Editing a minibinder against an Actinomycetes macro domain protein

The target was a macro domain-containing protein from Actinomycetes.

Target sequence: MDSLTSSRIERLAPNEVFVFGSNAHGFHDGGAARDAFQKFGAVWGEGHGHHGQSYAIDTMSGFPTLASEVDTFLDYARAHPELRFQVTPIGTGIAGYRFDQIAPLFADSPENVVLPVEFSTWLDEQT

Starting binder sequence: SRRARLFAWFKRLLFAHWDYVDENGYISYEDFLRMYLLEEYGMSYEEFMERYGEEYDEFMDNLY

Predicted structure:
């Protein structure tokens, strides 16, 4: 299995938000989604948006939806500069996307969005 | 590899659950598997977990 995945986020400061890959049903049954549900206030049955200290991005409804969901997330993050968003390597698990497909969607992310090392490394290599 | 083939099968089981819920209403994934494994493979959930549980747990830990 992939041993180079970024460190698992175990706790959050009060202004931090855990950003994870979800599905349209909001079934948070494994991986980062299970962490979000168990630890960070994600809501079972809710597959999109900010809940508790988590933000769900639907990665399972096709790439156009994923890209649109990331755009919506980035607009949300720009509107909430008081929050700090900790992004997991969304889309690279069961959804099956490569880092070179997902990382570009975050190229213009605001300062309060913290990218996983897999995405930031790929983006840095493009310069 | 055997692991890659098992993970492809486990992914199909998850998608089968989602399709079932869309057509029939909510059922938990465990309850769905108990029914579906018997119907499609003649296999109890307990047999499934005895034979594939380690790989299945790894698969579930690495979703999303």
């Amino acid at each position: 299995m992939d041993s180079l995945t970024s460190s698992r986020i175990e706790r959050l400061a009060p202004n931090e938000v855990f950003v994870f890959g979800s599905n349209a049903h909001g079934f948070h049954d494994g991986g980062a989604a299970r962490d979000a549900f168990q630890k960070f206030g994600a809501v079972w049955g809710e597959g999109h948006g900010h809940h508790g200290q988590s933000y769900a991005i639907d990665t399972m409804s096709g790439f156009p939806t994923l890209a649109s969901e990331v755009d919506t997330f980035l607009d949300y993050a720009r509107a909430h500069p008081e929050l700090r968003f900790q992004v997991t390597p969304i889309g690279t698990g069961i959804a099956g996307y490569r880092f070179d497909q997902i990382a570009p969607l975050f190229a213009d992310s605001p300062e309060n969005v913290v990218l996983p090392v897999e995405f930031s490394t790929w983006l840095d290599e493009q310069t | 590899s055997r692991r890659a083939r098992l993970f492809a099968w486990f992914k199909r089981l998850l998608f089968a659950h989602w399709d079932y819920v869309d057509e029939n209403g909510y059922i938990s994934y465990e309850d769905f598997l108990r029914m579906y494994l018997l119907e499609e493979y003649g296999m109890s959930y307990e047999e499934f977990m005895e034979r594939y549980g380690e790989e299945y747990d790894e698969f579930m830990d690495n979703l999303y």

Every structure and outcome here was predicted by computation, and none was measured.

The first variant, L38R, scored level with the starting design and was not kept. The starting design had no reliable placement on the target, so the contacts of its Leu38, in helix 2, were unknown. The charged arginine that replaced it made no consistent contact with the target.

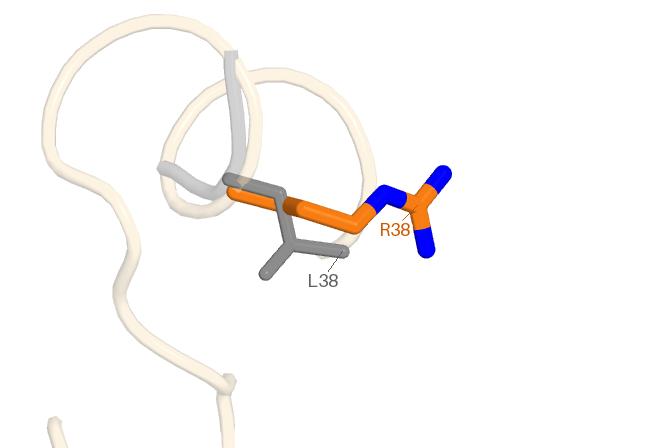
L38R, with no target residue near enough to draw; close-ups show the old side chain in gray, the new one in orange and any target residues in blue. Dashes in these pictures mark polar contacts in a single prediction; the text follows the consensus of the predictions, so the two can differ.

Y64H scored below the starting design. It replaced the binder's C-terminal tyrosine with a smaller, more polar ring. Neither version was placed with confidence, so no particular contact could account for the drop.

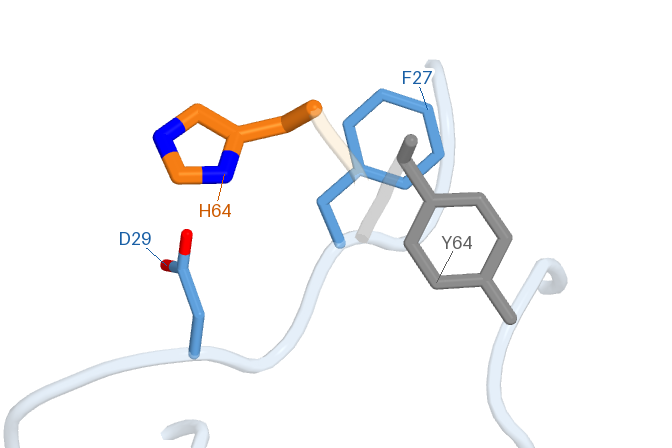
Y64H, with the old binder laid onto the new pose, near target Phe27 and Asp29.

L14G was inferior by the score. Glycine removed a hydrophobic side chain from helix 1 and tends to loosen helices, so the binder's own fold may have suffered. The pose was too uncertain to offer an explanation at the interface.

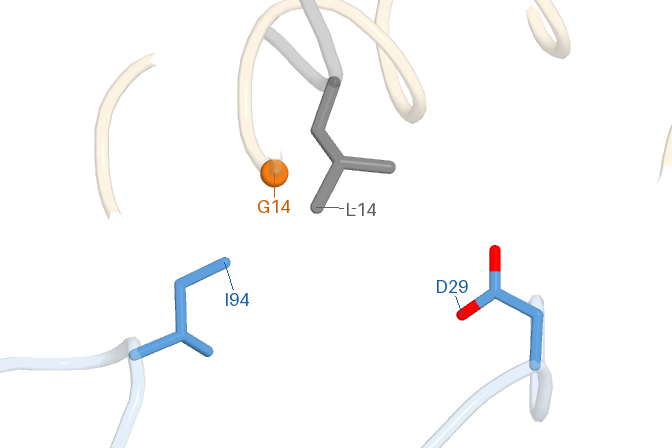
L14G, with target Asp29 and Ile94.

D22S left the score about where it was and was not kept. A carboxylate in helix 1 became a small neutral hydroxyl, and the binder's position on the target remained unsettled.

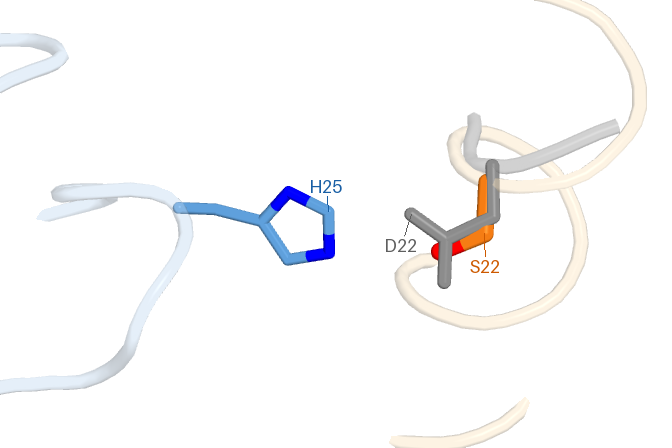
D22S, with target His25.

With Y64R, the design scored below the start. The terminal aromatic ring gave way to a flexible, positively charged chain, again without a dependable pose. Since histidine had also lost ground here, something about tyrosine itself seemed useful.

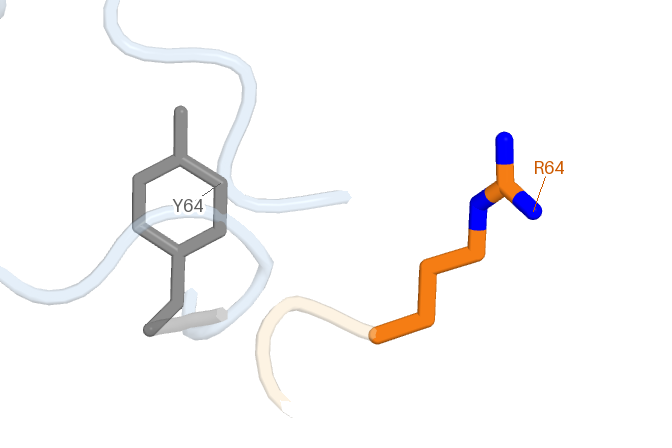
Y64R, with the old binder laid onto the new pose and no target residue near enough to draw.

W18T was inferior to the starting design by the score. Threonine offers far less surface than tryptophan, and its branched side chain suits a helix less well. Either could have mattered in helix 1, but there were no trustworthy contacts to compare.

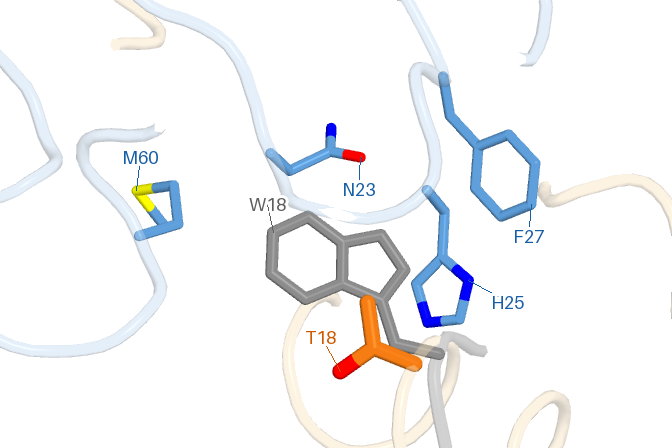
W18T, with target Asn23, His25, Phe27 and Met60.

F7N scored on a par with the start, which remained the best design so far. The edit exchanged a hydrophobic ring in helix 1 for a small amide. With neither binder firmly placed, the tie said little about what that ring could do in a formed interface.

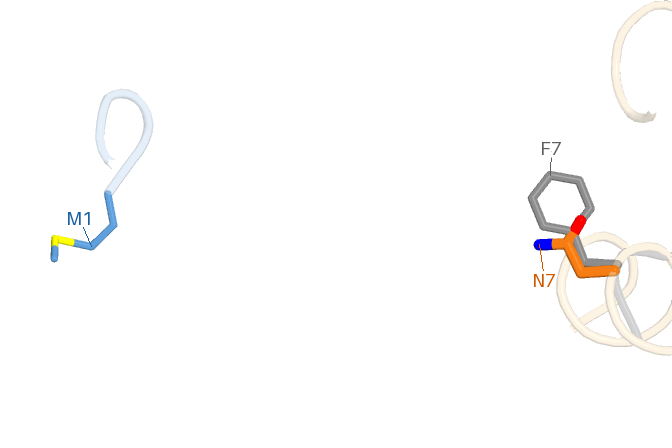
F7N, with target Met1.

D61H scored above the starting design and became the best design so far. The binder now took a confident pose, although its His61, in helix 3, only grazed target Gly31. Removing a negative charge near the C-terminus may have helped that end settle, but so faint a contact did not explain the gain.

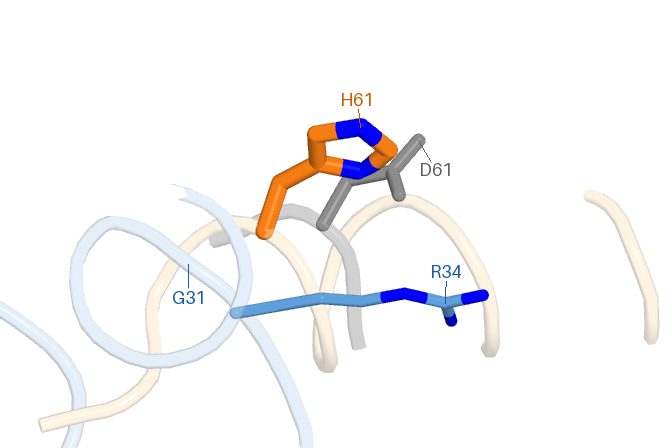
D61H, with target Gly31 and Arg34.

L63Q+Y64H, made on the His61 design, scored far below it. Before the edits, binder Leu63 lay against target Asp29, Gly30 and Ile94. Binder Tyr64 nestled among target Gly21, Ser22, Asn23, Ala33 and Met60, with hydrogen bonds to Asn23 and the backbone of Phe27. Its own backbone also bonded to target Thr59 and the backbone of Gly91.

After the edits, the binder could no longer be placed reliably. Its last two residues appeared to form an anchor combining hydrophobic packing with directed hydrogen bonds, though this variant could not divide the loss between them.

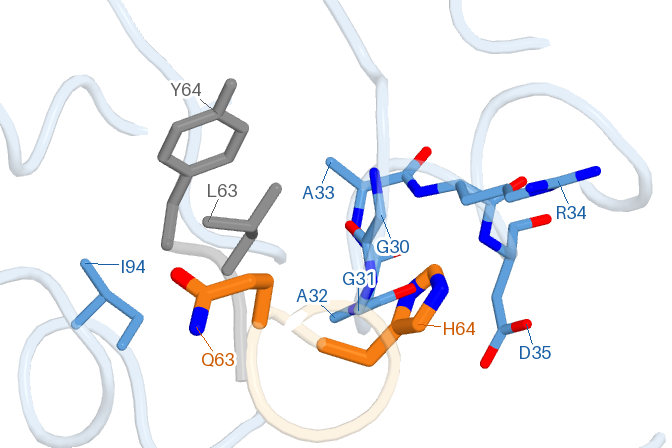
L63Q+Y64H, laid onto the earlier design's pose, with target Gly30, Gly31, Ala32, Ala33, Arg34, Asp35 and Ile94.

Y64W was inferior by the score to the best design so far. Tryptophan kept the position aromatic, yet the pose became uncertain. It is bulkier than tyrosine and lacks the hydroxyl suited to bonding with target Asn23 and the Phe27 backbone. Together with the histidine and arginine results, this suggested that the site favored tyrosine's particular shape and polar tip.

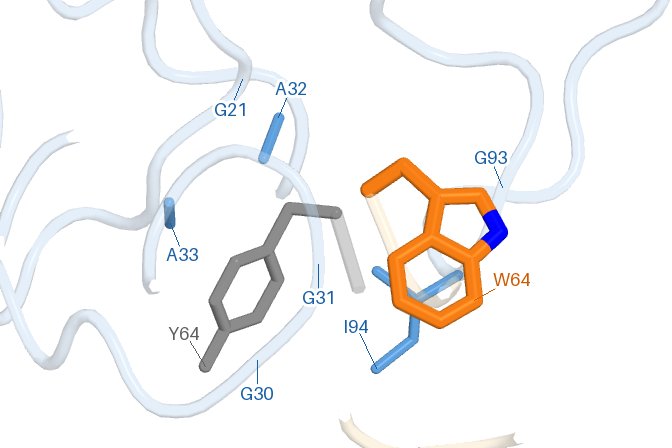
Y64W, with target Gly21, Gly30, Gly31, Ala32, Ala33, Gly93 and Ile94.

N62R scored far above the His61 design and was carried forward. Binder Asn62, at the end of helix 3, had rested against target Ile94 and shared a backbone-to-backbone hydrogen bond with it. Arg62 kept both interactions and also reached target Gly93, while neighboring binder Leu63 gained a backbone-to-backbone bond with target Ala32. The longer side chain probably covered more of this target loop and helped seat the binder's tail. No salt bridge appeared, so the contacts gave no direct role to the new charge.

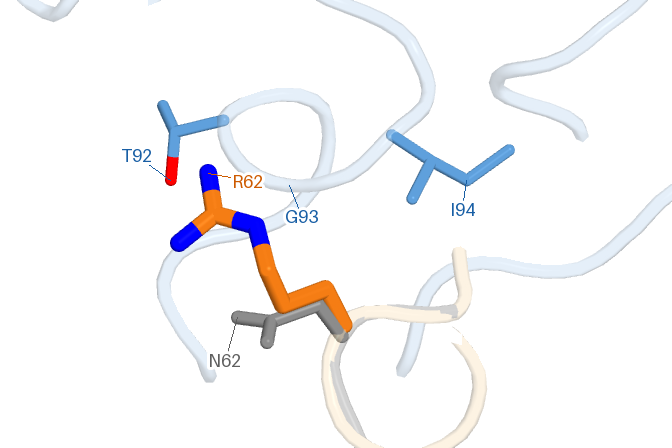
N62R, with target Thr92, Gly93 and Ile94.

F48M+H61D was superior by the score, and the best design so far now carried Met48 and Arg62, with the original Asp61 restored. Binder position 48, in helix 3, had no lasting contact with the target as either phenylalanine or methionine. Binder Asp61 brushed target Gly31 as lightly as histidine had. The contacts did not explain the gain, and neither edit could be credited alone, but His61 was evidently dispensable in this setting.

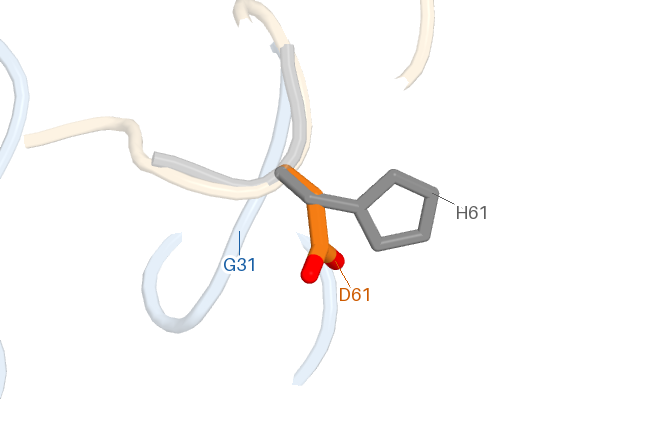
H61D, with target Gly31.

W18F made no appreciable difference to the score, and tryptophan was retained. Binder Trp18 had spread across target Asn23, His25, Phe27 and Met60. Phenylalanine held the first three and lost Met60, while binder Val21 picked up a contact with target His25. A smaller aromatic ring therefore seemed sufficient for this patch, whereas threonine had cost ground in the starting design.

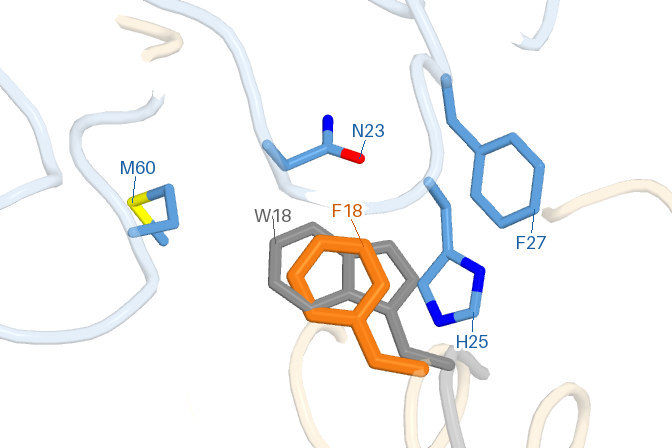
W18F, with target Asn23, His25, Phe27 and Met60.

L63Q on its own scored far below the best design so far. Leucine's packing with target Asp29, Gly30 and Ile94 disappeared, as did its backbone bond to Ala32. Gln63 instead met target Pro89 and took over the backbone bond to target Ile94 from binder Arg62, which now bonded to the backbone of target Gly93. Binder Tyr64 moved against target Ile94, while binder Phe7 and Lys11 lost their packing there, and Lys11 gained a bond to the backbone of target Ala95.

The tail appeared to have slipped by one residue along the target loop. Its new hydrogen bonds evidently did not make up for the arrangement that leucine had supported.

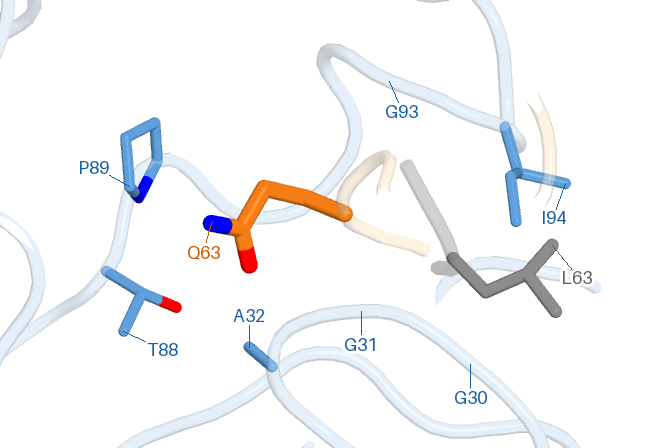
L63Q, with target Gly30, Gly31, Ala32, Thr88, Pro89, Gly93 and Ile94.

L63T was also far inferior by the score. The short, polar threonine kept none of leucine's packing and exchanged the backbone bond with target Ala32 for one with Ile94. Binder Phe7, Lys11, Arg62 and Tyr64 changed contacts just as they had with glutamine. Two differently shaped replacements had produced the same shift, which pointed to the loss of leucine's fit as the likely cause.

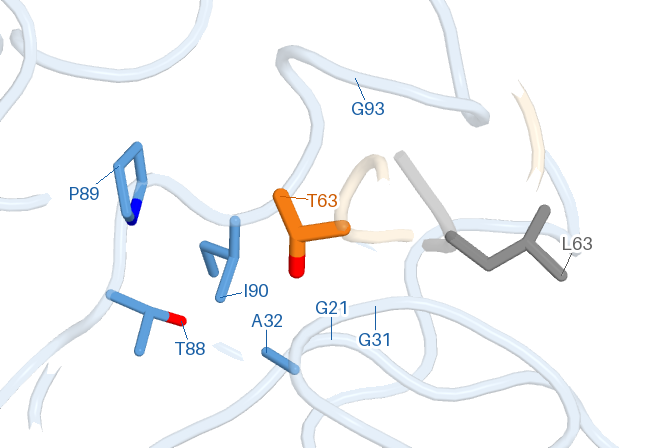
L63T, with target Gly21, Gly31, Ala32, Thr88, Pro89, Ile90 and Gly93.

For W18L+M60W, the score fell far below that of the best design so far. Binder Trp18 had covered the patch around target His25 and Phe27. The binder's own Met60, in helix 3, had leaned on target Asp29 and made a backbone-to-backbone bond with Gly31. The variant had no dependable pose. Losing the aromatic face at position 18 or adding a rigid, bulky ring near the tail could each have been responsible, and the two were not separated.

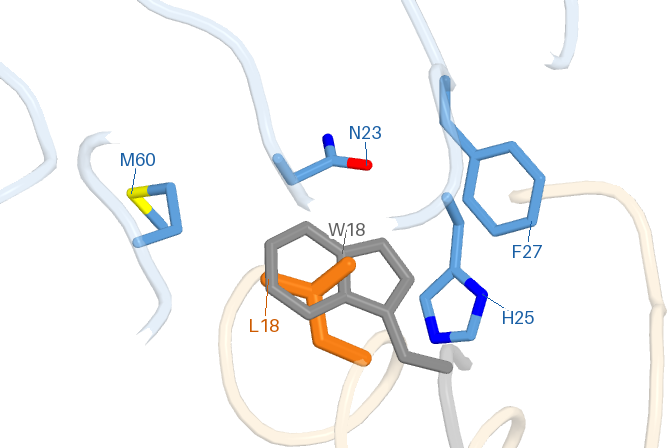
W18L, with target Asn23, His25, Phe27 and Met60.

F15Y+L63M proved far inferior by the score. In helix 1, binder Tyr15 preserved phenylalanine's contact with target Met60 and added a hydrogen bond to its backbone. Binder Met63 left leucine's site to lie against target Ala32, Thr88 and Pro89, and took the backbone bond to target Ile94 from binder Arg62. Binder Phe7 and Lys11 again lost their packing against Ile94, with Lys11 bonding to the backbone of target Ala95. The resemblance to the glutamine and threonine variants suggested that position 63 needed leucine's shape as well as its hydrophobicity, although a cost from F15Y could not be excluded.

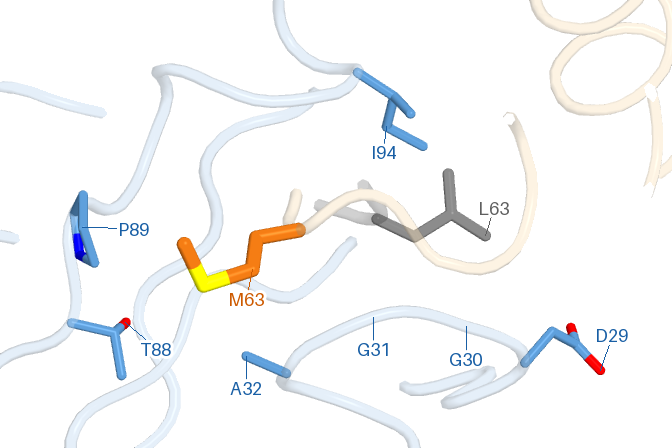
L63M, with target Asp29, Gly30, Gly31, Ala32, Thr88, Pro89 and Ile94.

M49L scored about even with the best design so far and was not adopted. This was a conservative hydrophobic exchange in helix 3, and neither side chain engaged the target consistently.

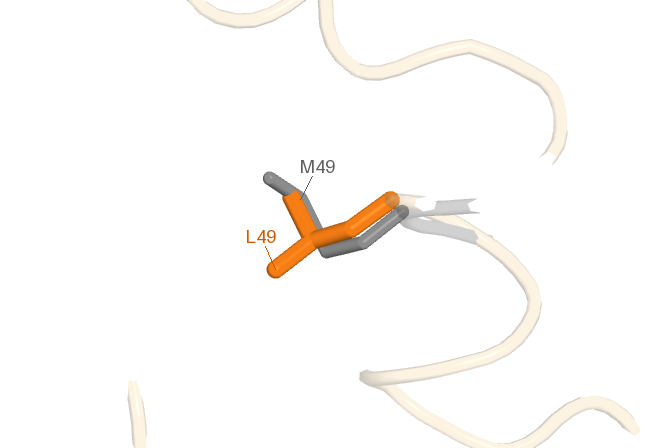
M49L, with no target residue near enough to draw.

D22S+Y26K scored far below the best design so far. Binder Asp22 had formed a hydrogen bond with target His25, which serine only skimmed. Binder Tyr26, in the loop after helix 1, had rested against target Phe27, and lysine did not keep that ring-to-ring contact. D22S alone had been neutral, which cast suspicion on Y26K, but that comparison came from a binder without a settled pose. Either loss could have mattered here.

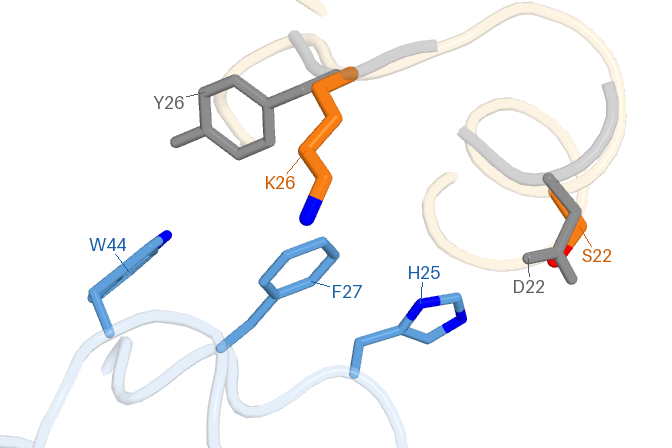
D22S+Y26K, with target His25, Phe27 and Trp44.

The best design overall was the starting binder with F48M+N62R. It scored far above the start, and its interface was predicted with confidence.

Final binder sequence: SRRARLFAWFKRLLFAHWDYVDENGYISYEDFLRMYLLEEYGMSYEEMMERYGEEYDEFMDRLY

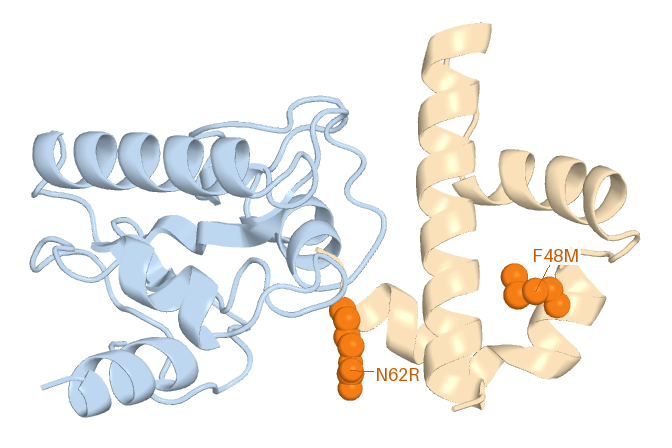
The whole final complex, with the target in pale blue, the binder in pale orange and the side chains that differ from the start as orange spheres.

The predictions favored, most clearly, a binder with its C-terminal tail seated among the target's glycine-rich loops. Arginine was preferred to asparagine at binder position 62, where it lay along target Gly93 and Ile94. Position 63 called for leucine, packed against target Asp29, Gly30 and Ile94 with its backbone bonded to Ala32. Position 64 called for tyrosine, with a ring to fit among target Gly21, Ser22, Asn23, Ala33 and Met60 and a hydroxyl to bond with Asn23 and the Phe27 backbone.

They also favored aromatic cover over target Asn23, His25, Phe27 and Met60. Tryptophan or phenylalanine served at binder position 18, and binder Asp22 and Tyr26 were best kept together, facing target His25 and Phe27. The modelled interface further set binder Phe15 against target Met60, binder His17 and Val21 against target Phe27, binder Met60 against target Asp29, and binder Phe7, Lys11 and Phe59 around target Ile94. None of those supporting positions was edited alone in a settled pose, so their side chain needs remained less certain.

The predictions disfavored replacing binder Tyr64, putting polar residues or probably even methionine at position 63, and trading helix 1's Leu14 for glycine or Trp18 for a nonaromatic residue. New hydrogen bonds did not rescue designs whose tail had shifted, and the single edits at binder positions 38 and 49, off the interface, made little difference to predicted binding.